# Fitting a minibinder to an Aeromonas helix-turn-helix protein

A protein surface that mixes oily and charged side chains poses two problems at once. The oily parts call for a close-fitting partner that keeps water out, while the charges need either water or an opposite charge nearby. Our target, a helix-turn-helix domain-containing protein from Aeromonas, presents such a surface, and the binder is a helical miniprotein of 94 residues. All the structures and binding effects described here are computed, not measured.

Target sequence: MDSKTLLAAYMRHKNFTQLKEVAEDLGFSEPYVSNLNSGKGQFTDELAIKLAKEVGIDPAEVIISLTAVRAKDPNVKAAWYDILKKYCAGTGAALAVACMMMGSLNSEPSATAHN

Starting binder: NEEEDKKILKELEIAKEILELDSDVKKVKKILKKIVKYGFSPALQILAFKFVKLNPKLEKYEDKIINAIVNSKSKKERFEKLVKILEEAIEEAN

Backbone model:
Amino acid sequence: MDSKTLLAAYMRHKNFTQLKEVAEDLGFSEPYVSNLNSGKGQFTDELAIKLAKEVGIDPAEVIISLTAVRAKDPNVKAAWYDILKKYCAGTGAALAVACMMMGSLNSEPSATAHN
Amino acid sequence: NEEEDKKILKELEIAKEILELDSDVKKVKKILKKIVKYGFSPALQILAFKFVKLNPKLEKYEDKIINAIVNSKSKKERFEKLVKILEEAIEEAN
């Protein structure tokens, strides 16, 4: 749920395949959009909430995610990611029932950090 | 510094309290007072969206919250608008 993930979701929603289309659509420079895609930059809260509403992503989830990304102290960052995990589990209580039928296909995978 | 570290930890504590909120308006009021005292912007936004989600009659406030975040000219203006919106929503929920 970082800025790269939100950008990808926006591109899918708009049926964009190129970052320059995002730049033209939102009135940004191509380098700015490239920095969002590489992780060198982050959306502002204002822009992130605007895009989240359009895509249909929970704005609170986006706010927590960006707060976690911006935190510099590793312990604070981990605490915000724990809050994000609990928030998503709470909002997915009804989804948890549906996911139990899908989750029976999912053995316990090892979690690895993705770059 | 030690004061900034205390504020960071306080906001985390408040965020955890927000996750455990039910529809009890008294708890929302108490949390809002803490947020305003410290000026915690992330916590304020989380509280605003959580409170509206918990209370179906407050659904109309979601767009006001989004508008305050998206269209405010400064972080200070956004914070003040969100506090006012929450105060109005709390009064309606009583």

A script chooses the mutations. Each variant is built on the best design so far, initially the starting binder, and compared with it.

## 1. A15D+F49I+I69M

The binder's Ala15 rests on target Trp80, its Phe49 on target Pro59 and Ala60, and its Ile69 on target Ile49. Replacing all three causes a large predicted loss. No reliable bound arrangement emerges, so the new contacts are unknown. Pressing a charged aspartate against tryptophan could be costly, as could removing the phenyl ring.

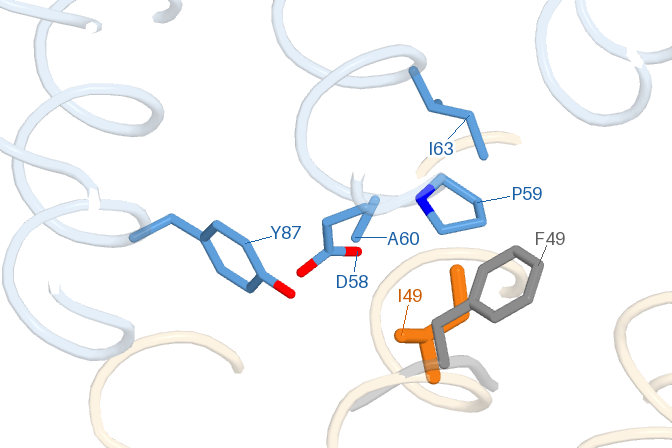
F49I near target Asp58, Pro59, Ala60, Ile63 and Tyr87, with the old side chain in gray, the new one in orange and target residues in blue. Throughout, dashed lines are the polar contacts of just the one model drawn; the discussion ignores those that don't recur across predictions.

## 2. I46V+K53N+V70D

Binder Ile46 touches the target's Ile63, Ile64 and Trp80. Binder Lys53 forms a salt bridge with target Asp58, and binder Val70 meets target Lys50. Computed binding falls steeply. The shorter Val46 no longer reaches Trp80, and neither Asn53 nor Asp70 finds a lasting partner. Losing hydrophobic packing and a charge pair together probably explains the drop.

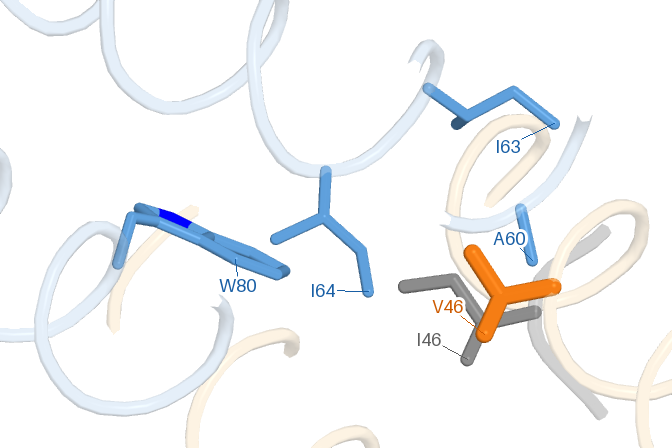
I46V beside target Ala60, Ile63, Ile64 and Trp80.

## 3. A15Q+D63N

These mutations alter binder Ala15, which lies on target Trp80, and binder Asp63, which pairs with target Lys53. The combination is predicted to be very damaging. Gln15 reaches target Trp80 and Ile83, but binder Lys16 loses Ile83, and neutral Asn63 gives up the salt bridge. Either the missing charge or crowding at position 15 could be responsible.

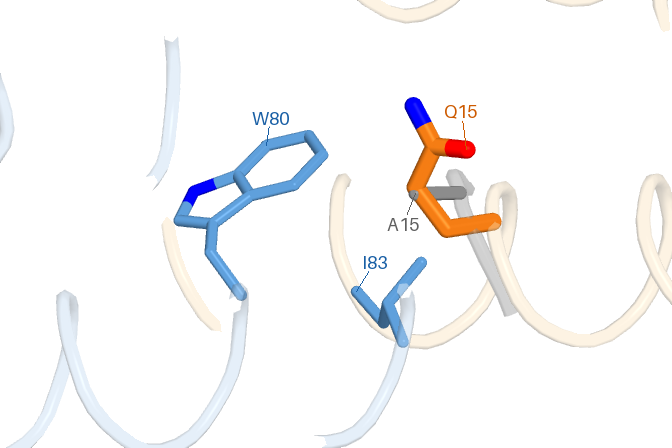
A15Q with target Trp80 and Ile83.

## 4. L19I+P42K

Binder Leu19 lies against the target's Ile83, Lys86 and Tyr87, while binder Pro42 touches target Thr67. Computed binding goes up, and this becomes the best design so far.

Ile19 keeps Ile83 and Tyr87. Lys42 forms a salt bridge with target Asp45, despite sitting near the positive target Arg70. That bridge plausibly helps, although binder Gln45 loses its hydrogen bond to Asp45 and the two mutations cannot be judged separately.

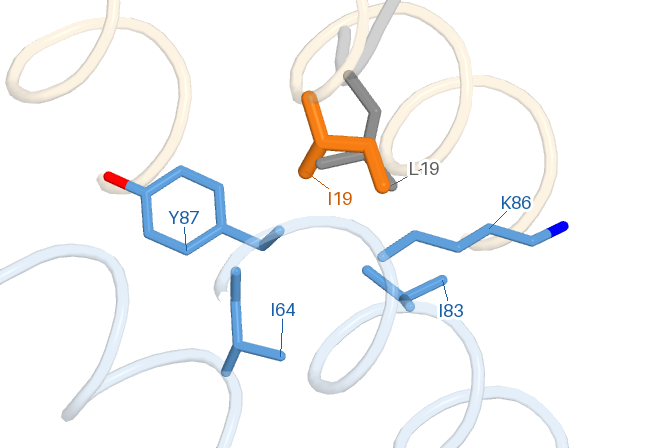
L19I near target Ile64, Ile83, Lys86 and Tyr87.

## 5. I8M+K42M+E62R

Binder Ile8 touches target Val76, and the binder's Lys42 and Glu62 pair with target Asp45 and Lys53, respectively. The result is a predicted loss. Met8 still meets Val76, Met42 settles on target Ile63, and Arg62 lies on target Pro59. Both salt bridges are gone, and the new packing apparently does not make up for them.

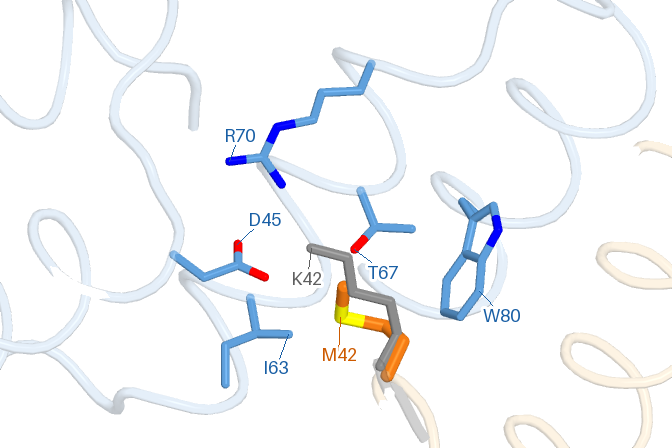
K42M among target Asp45, Ile63, Thr67, Arg70 and Trp80.

## 6. L12Y+F49L

Binder Leu12 sits on target Ala79 and Trp80, and binder Phe49 now spans target Ile49, Pro59 and Ile63. Changing both is predicted to be very harmful. Tyr12 touches Ala79 and Ile83 but misses Trp80, while Leu49 reaches only Pro59 and Ala60. Both replacements can pack against oily surfaces, so the trouble is probably one of shape.

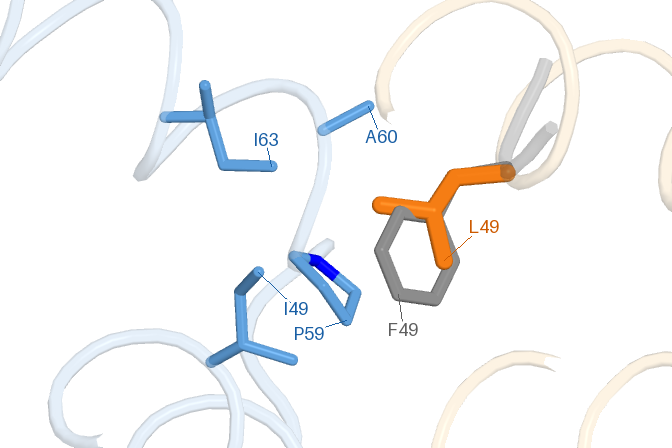
F49L with target Ile49, Pro59, Ala60 and Ile63.

## 7. A15L+F49W

Two binder side chains grow: Ala15, on target Trp80, and Phe49, on target Ile49, Pro59 and Ile63. Computed binding goes down. Leu15 adds target Ile83, but binder Lys16 loses it, just as with Gln15. Trp49 hydrogen-bonds to target Asp58 and lies on Pro59 and Ala60, leaving both isoleucines. The extra bulk seems to displace useful contacts.

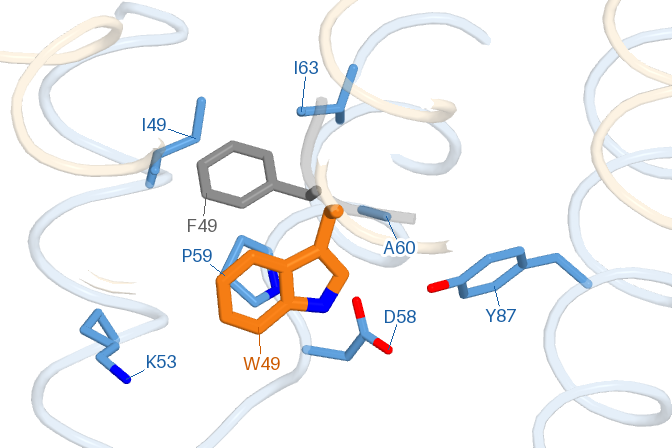
F49W among target Ile49, Lys53, Asp58, Pro59, Ala60, Ile63 and Tyr87.

## 8. K53G+V70A

Binder Lys53 pairs with target Asp58, whereas binder Val70 only grazes target Glu46 and Lys50. Shrinking both is predicted to be harmful. Ala70 still meets Lys50, but Gly53 makes no stable contact. The lost salt bridge is a likely cause, and glycine's flexibility may also weaken the helix.

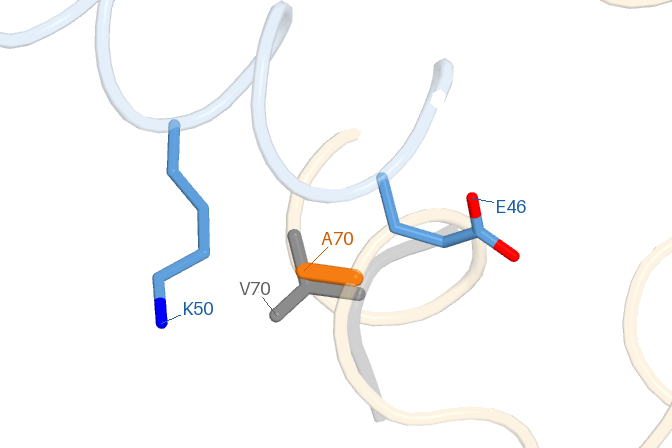
V70A beside target Glu46 and Lys50.

## 9. K50R+I66F

The binder's Lys50 brushes target Tyr87, and its Ile66 rests on target Ile49 and Lys53. The substitutions are predicted to be harmless, with no clear gain, and are not kept. Arg50 settles against Tyr87, and Phe66 adds target Pro59 to the existing contacts. These positions appear to have room for larger groups without profiting from them.

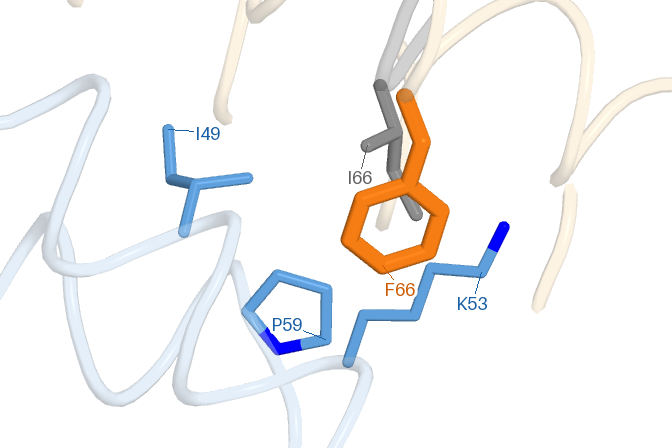
I66F with target Ile49, Lys53 and Pro59.

## 10. L12K+K50D

Binder Leu12 covers target Ala79 and Trp80, while binder Lys50 lies just within reach of target Tyr87. A large predicted loss follows. The binder shifts, Lys12 ends up by target Asn75, and Asp50 pairs with target Lys86. Binder residues 16, 19 and 49 each lose a contact. A new salt bridge seems poor compensation for removing leucine from an oily patch.

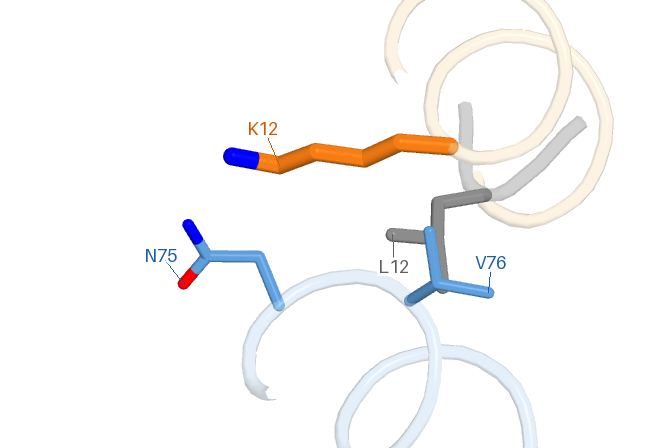
L12K near target Asn75 and Val76, with the old binder laid onto the new pose.

## 11. L12W+Q45Y

Aromatic rings replace binder Leu12, on target Ala79 and Trp80, and binder Gln45, which skims target Asp45, Ile49 and Ile63. Computed binding hardly moves, so the best design so far stands.

Trp12 retains both partners, adds target Ile83 and hydrogen-bonds to the backbone of Ala79. Unlike Tyr12 and Lys12, it keeps hold of Trp80, which may be why it is tolerated. Tyr45 packs more fully and hydrogen-bonds to target Glu46. Lost contacts at binder Lys16 and Ile66 may offset these additions.

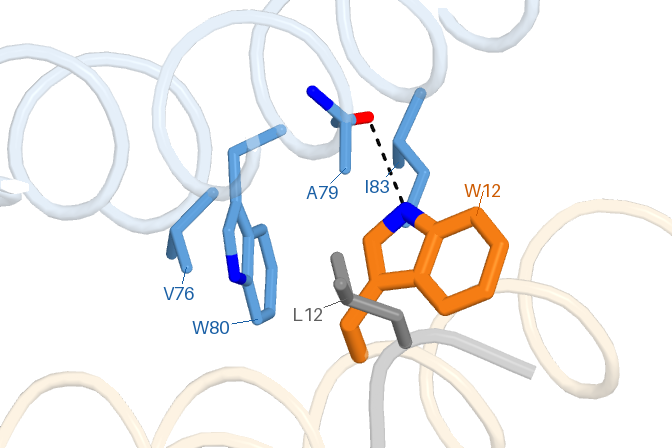
L12W with target Val76, Ala79, Trp80 and Ile83.

## 12. K16L+K53I+V70A

Binder Lys16 leans on target Ile83, binder Lys53 pairs with target Asp58, and binder Val70 lightly touches target Glu46 and Lys50. This set is predicted to be damaging. Ala70 meets Lys50, but Leu16 and Ile53 make only glancing contacts. Isoleucine cannot pair with an aspartate, which again points to the missing charge, though V70A is also shared with variant 8.

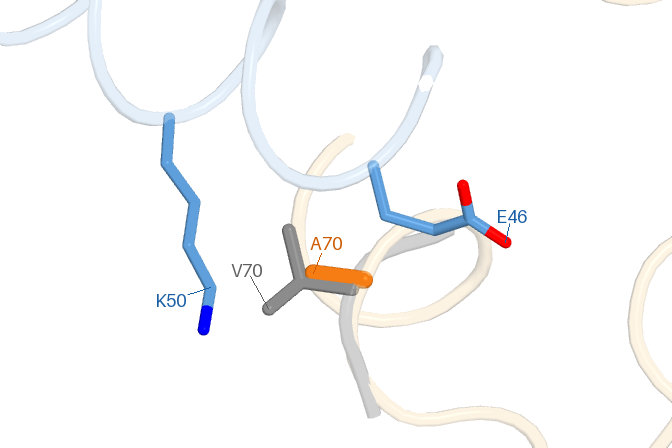
V70A next to target Glu46 and Lys50.

## 13. K42D+Q45L

Binder Lys42 pairs with target Asp45 near target Arg70, and binder Gln45 sits loosely by target Asp45, Ile49 and Ile63. Computed binding declines. Asp42 lies against Asp45, like charge beside like, and Leu45 finds no consistent partner. The binder shifts, pulling its Ile46 off target Ile64 and Trp80. Repulsion between the aspartates is a plausible trigger.

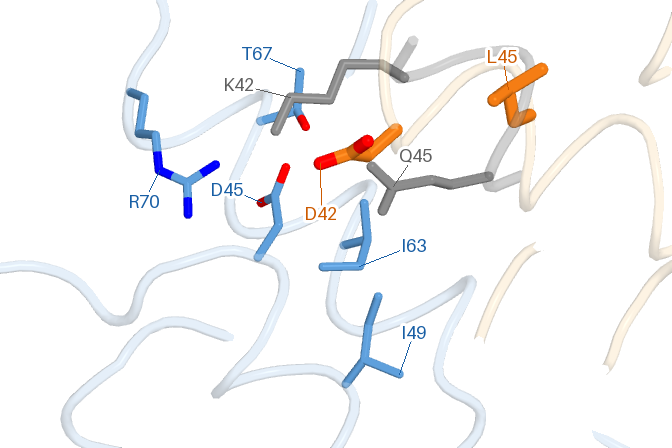
K42D and Q45L near target Asp45, Ile49, Ile63, Thr67 and Arg70.

## 14. I8T+V25P+K81R

Of these binder residues, only Ile8 has a regular partner, target Val76. The mutations are predicted to be tolerated but bring no advantage and are left behind. Thr8, branched like isoleucine, still touches Val76, while Pro25 and Arg81 make no sustained target contact. The interface changes little, which fits the outcome.

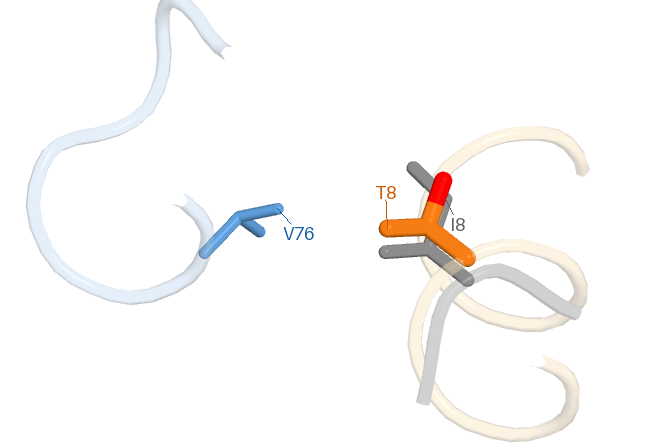
I8T beside target Val76.

## 15. I8A+F49Q

Binder Ile8 contacts target Val76, and binder Phe49 covers target Ile49, Pro59 and Ile63. Here computed binding drops sharply. Ala8 falls short of Val76, polar Gln49 touches only Pro59 and Ala60, and binder Glu62 loses its bridge to target Lys53. Thinner hydrophobic coverage in two places is the likely cost.

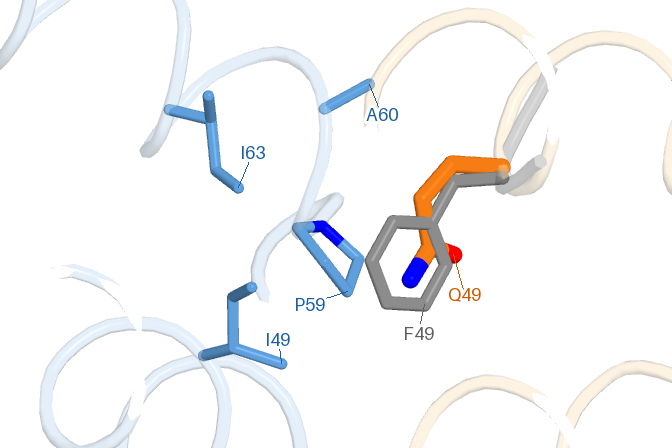
F49Q with target Ile49, Pro59, Ala60 and Ile63.

## 16. I19V+S41L+R78K

Binder Ile19 touches target Ile83 and Tyr87, binder Ser41 has no regular target contact, and binder Arg78 pairs with target Glu46. The trio is predicted to be advantageous and becomes the best design so far.

Val19 keeps both partners, Leu41 gains none, and Lys78 preserves the salt bridge while also packing against Glu46. Binder Lys53 nestles against target Asp58 as well. These small differences do not clearly explain the gain.

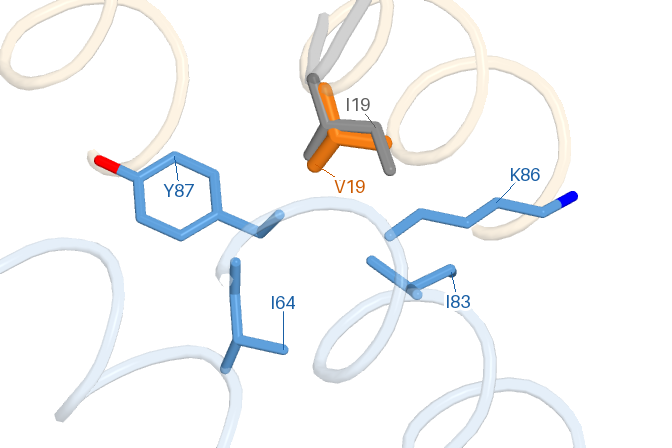
I19V near target Ile64, Ile83, Lys86 and Tyr87.

## 17. I8F+F49M+K53R

The binder's Ile8 touches target Val76, its Phe49 covers target Ile49, Pro59, Ala60 and Ile63, and its Lys53 pairs with target Asp58. The predicted loss is large. Phe8 stays on Val76, but Met49 misses Ile63, and Arg53 touches Asp58 without forming a salt bridge. Even chemically similar replacements seem to lack the necessary geometry.

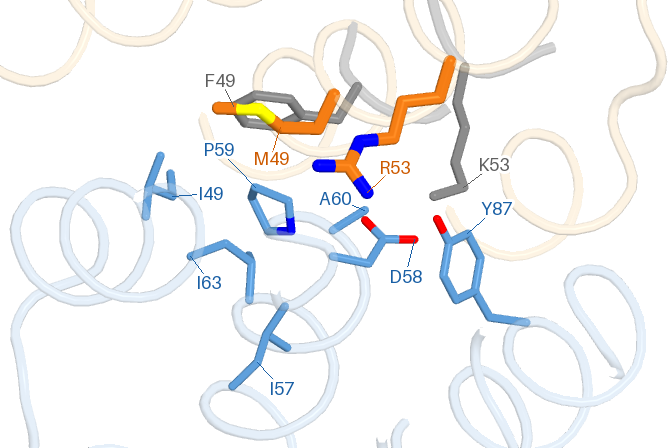
F49M and K53R among target Ile49, Asp58, Pro59, Ala60, Ile63 and Tyr87.

## 18. F40N+K42R

Binder Phe40 lies in a loop with no settled target contact. Binder Lys42 pairs with target Asp45 and now also rests on target Ile63 and Thr67, close to Arg70. The pair is predicted to be helpful and is carried forward.

Arg42 keeps those contacts and adds a hydrogen bond to Thr67, while binder Glu11 regains a contact with target Trp80. Arginine's broad charged tip may serve two polar partners at once. Asn40 makes no steady contact but could contribute indirectly.

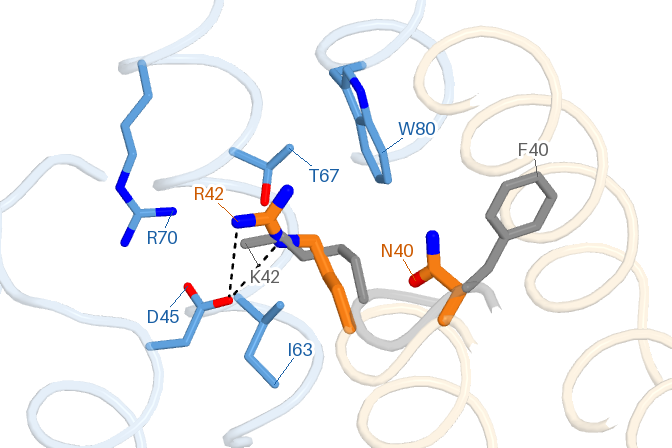
K42R and F40N near target Asp45, Ile63, Thr67, Arg70 and Trp80.

## 19. R42D+Q45V+F49W

Binder Arg42 engages target Asp45, Ile63 and Thr67, binder Gln45 makes only light contacts, and binder Phe49 covers target Ile49, Pro59, Ala60 and Ile63. Computed binding goes down sharply. Asp42 faces the like charge of Asp45, and Val45 touches Ile63. Trp49 again trades both isoleucines for a hydrogen bond to target Asp58, while binder Ile46 loses target Trp80. Repulsion and poorer packing probably combine.

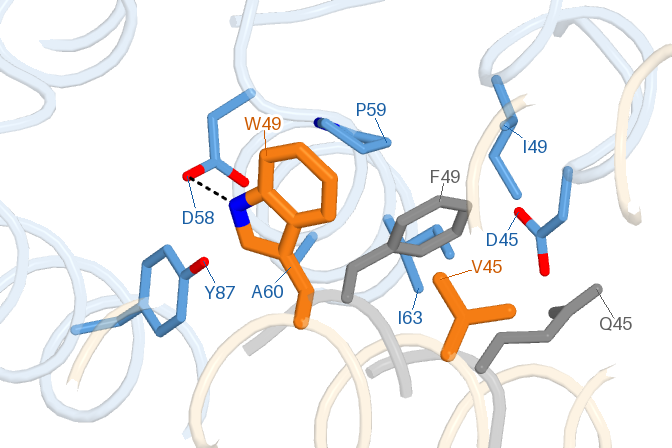
F49W and Q45V among target Asp45, Ile49, Asp58, Pro59, Ala60, Ile63 and Tyr87.

## What the target favors

Variant 18 is the best design overall, with a confidently modelled interface and a large predicted gain over the start. It carries L19V+F40N+S41L+P42R+R78K.

Final binder: NEEEDKKILKELEIAKEIVELDSDVKKVKKILKKIVKYGNLRALQILAFKFVKLNPKLEKYEDKIINAIVNSKSKKEKFEKLVKILEEAIEEAN

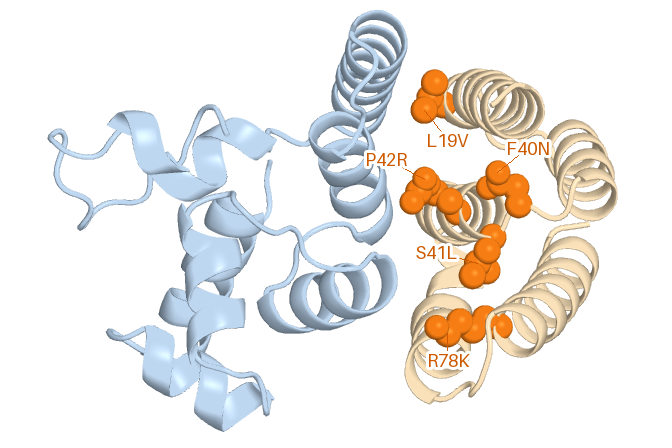
The final complex, with the target in pale blue, the binder in pale orange and side chains that differ from the start as orange spheres.

Because mutations always came in groups, these preferences are inferred from patterns. The predictions favor a closely fitted hydrophobic center: binder Phe49 over target Ile49, Pro59, Ala60 and Ile63, and binder Ile46 reaching target Ile63, Ile64 and Trp80. Every variant that replaces Phe49 is a predicted loss.

Along the binder's first helix, they favor a branched side chain at 8 against target Val76, and leucine or tryptophan at 12 with alanine at 15 against target Trp80. Valine is enough at 19 to meet target Ile83 and Tyr87.

Around these contacts, the predictions favor complementary charges. Binder position 42 suits arginine or lysine facing target Asp45, position 53 suits lysine facing target Asp58, and position 78 suits a positive residue facing target Glu46. The binder's acidic residues 62 and 63 pair with target Lys53.

The changes to avoid, by the same predictions, are an acid at binder position 42, a lysine at 12, anything larger than alanine at 15, and substitutions that give up these salt bridges. Extra bulk at 45, 50 and 66 can be tolerated, but it brings no predicted gain in the combinations tried.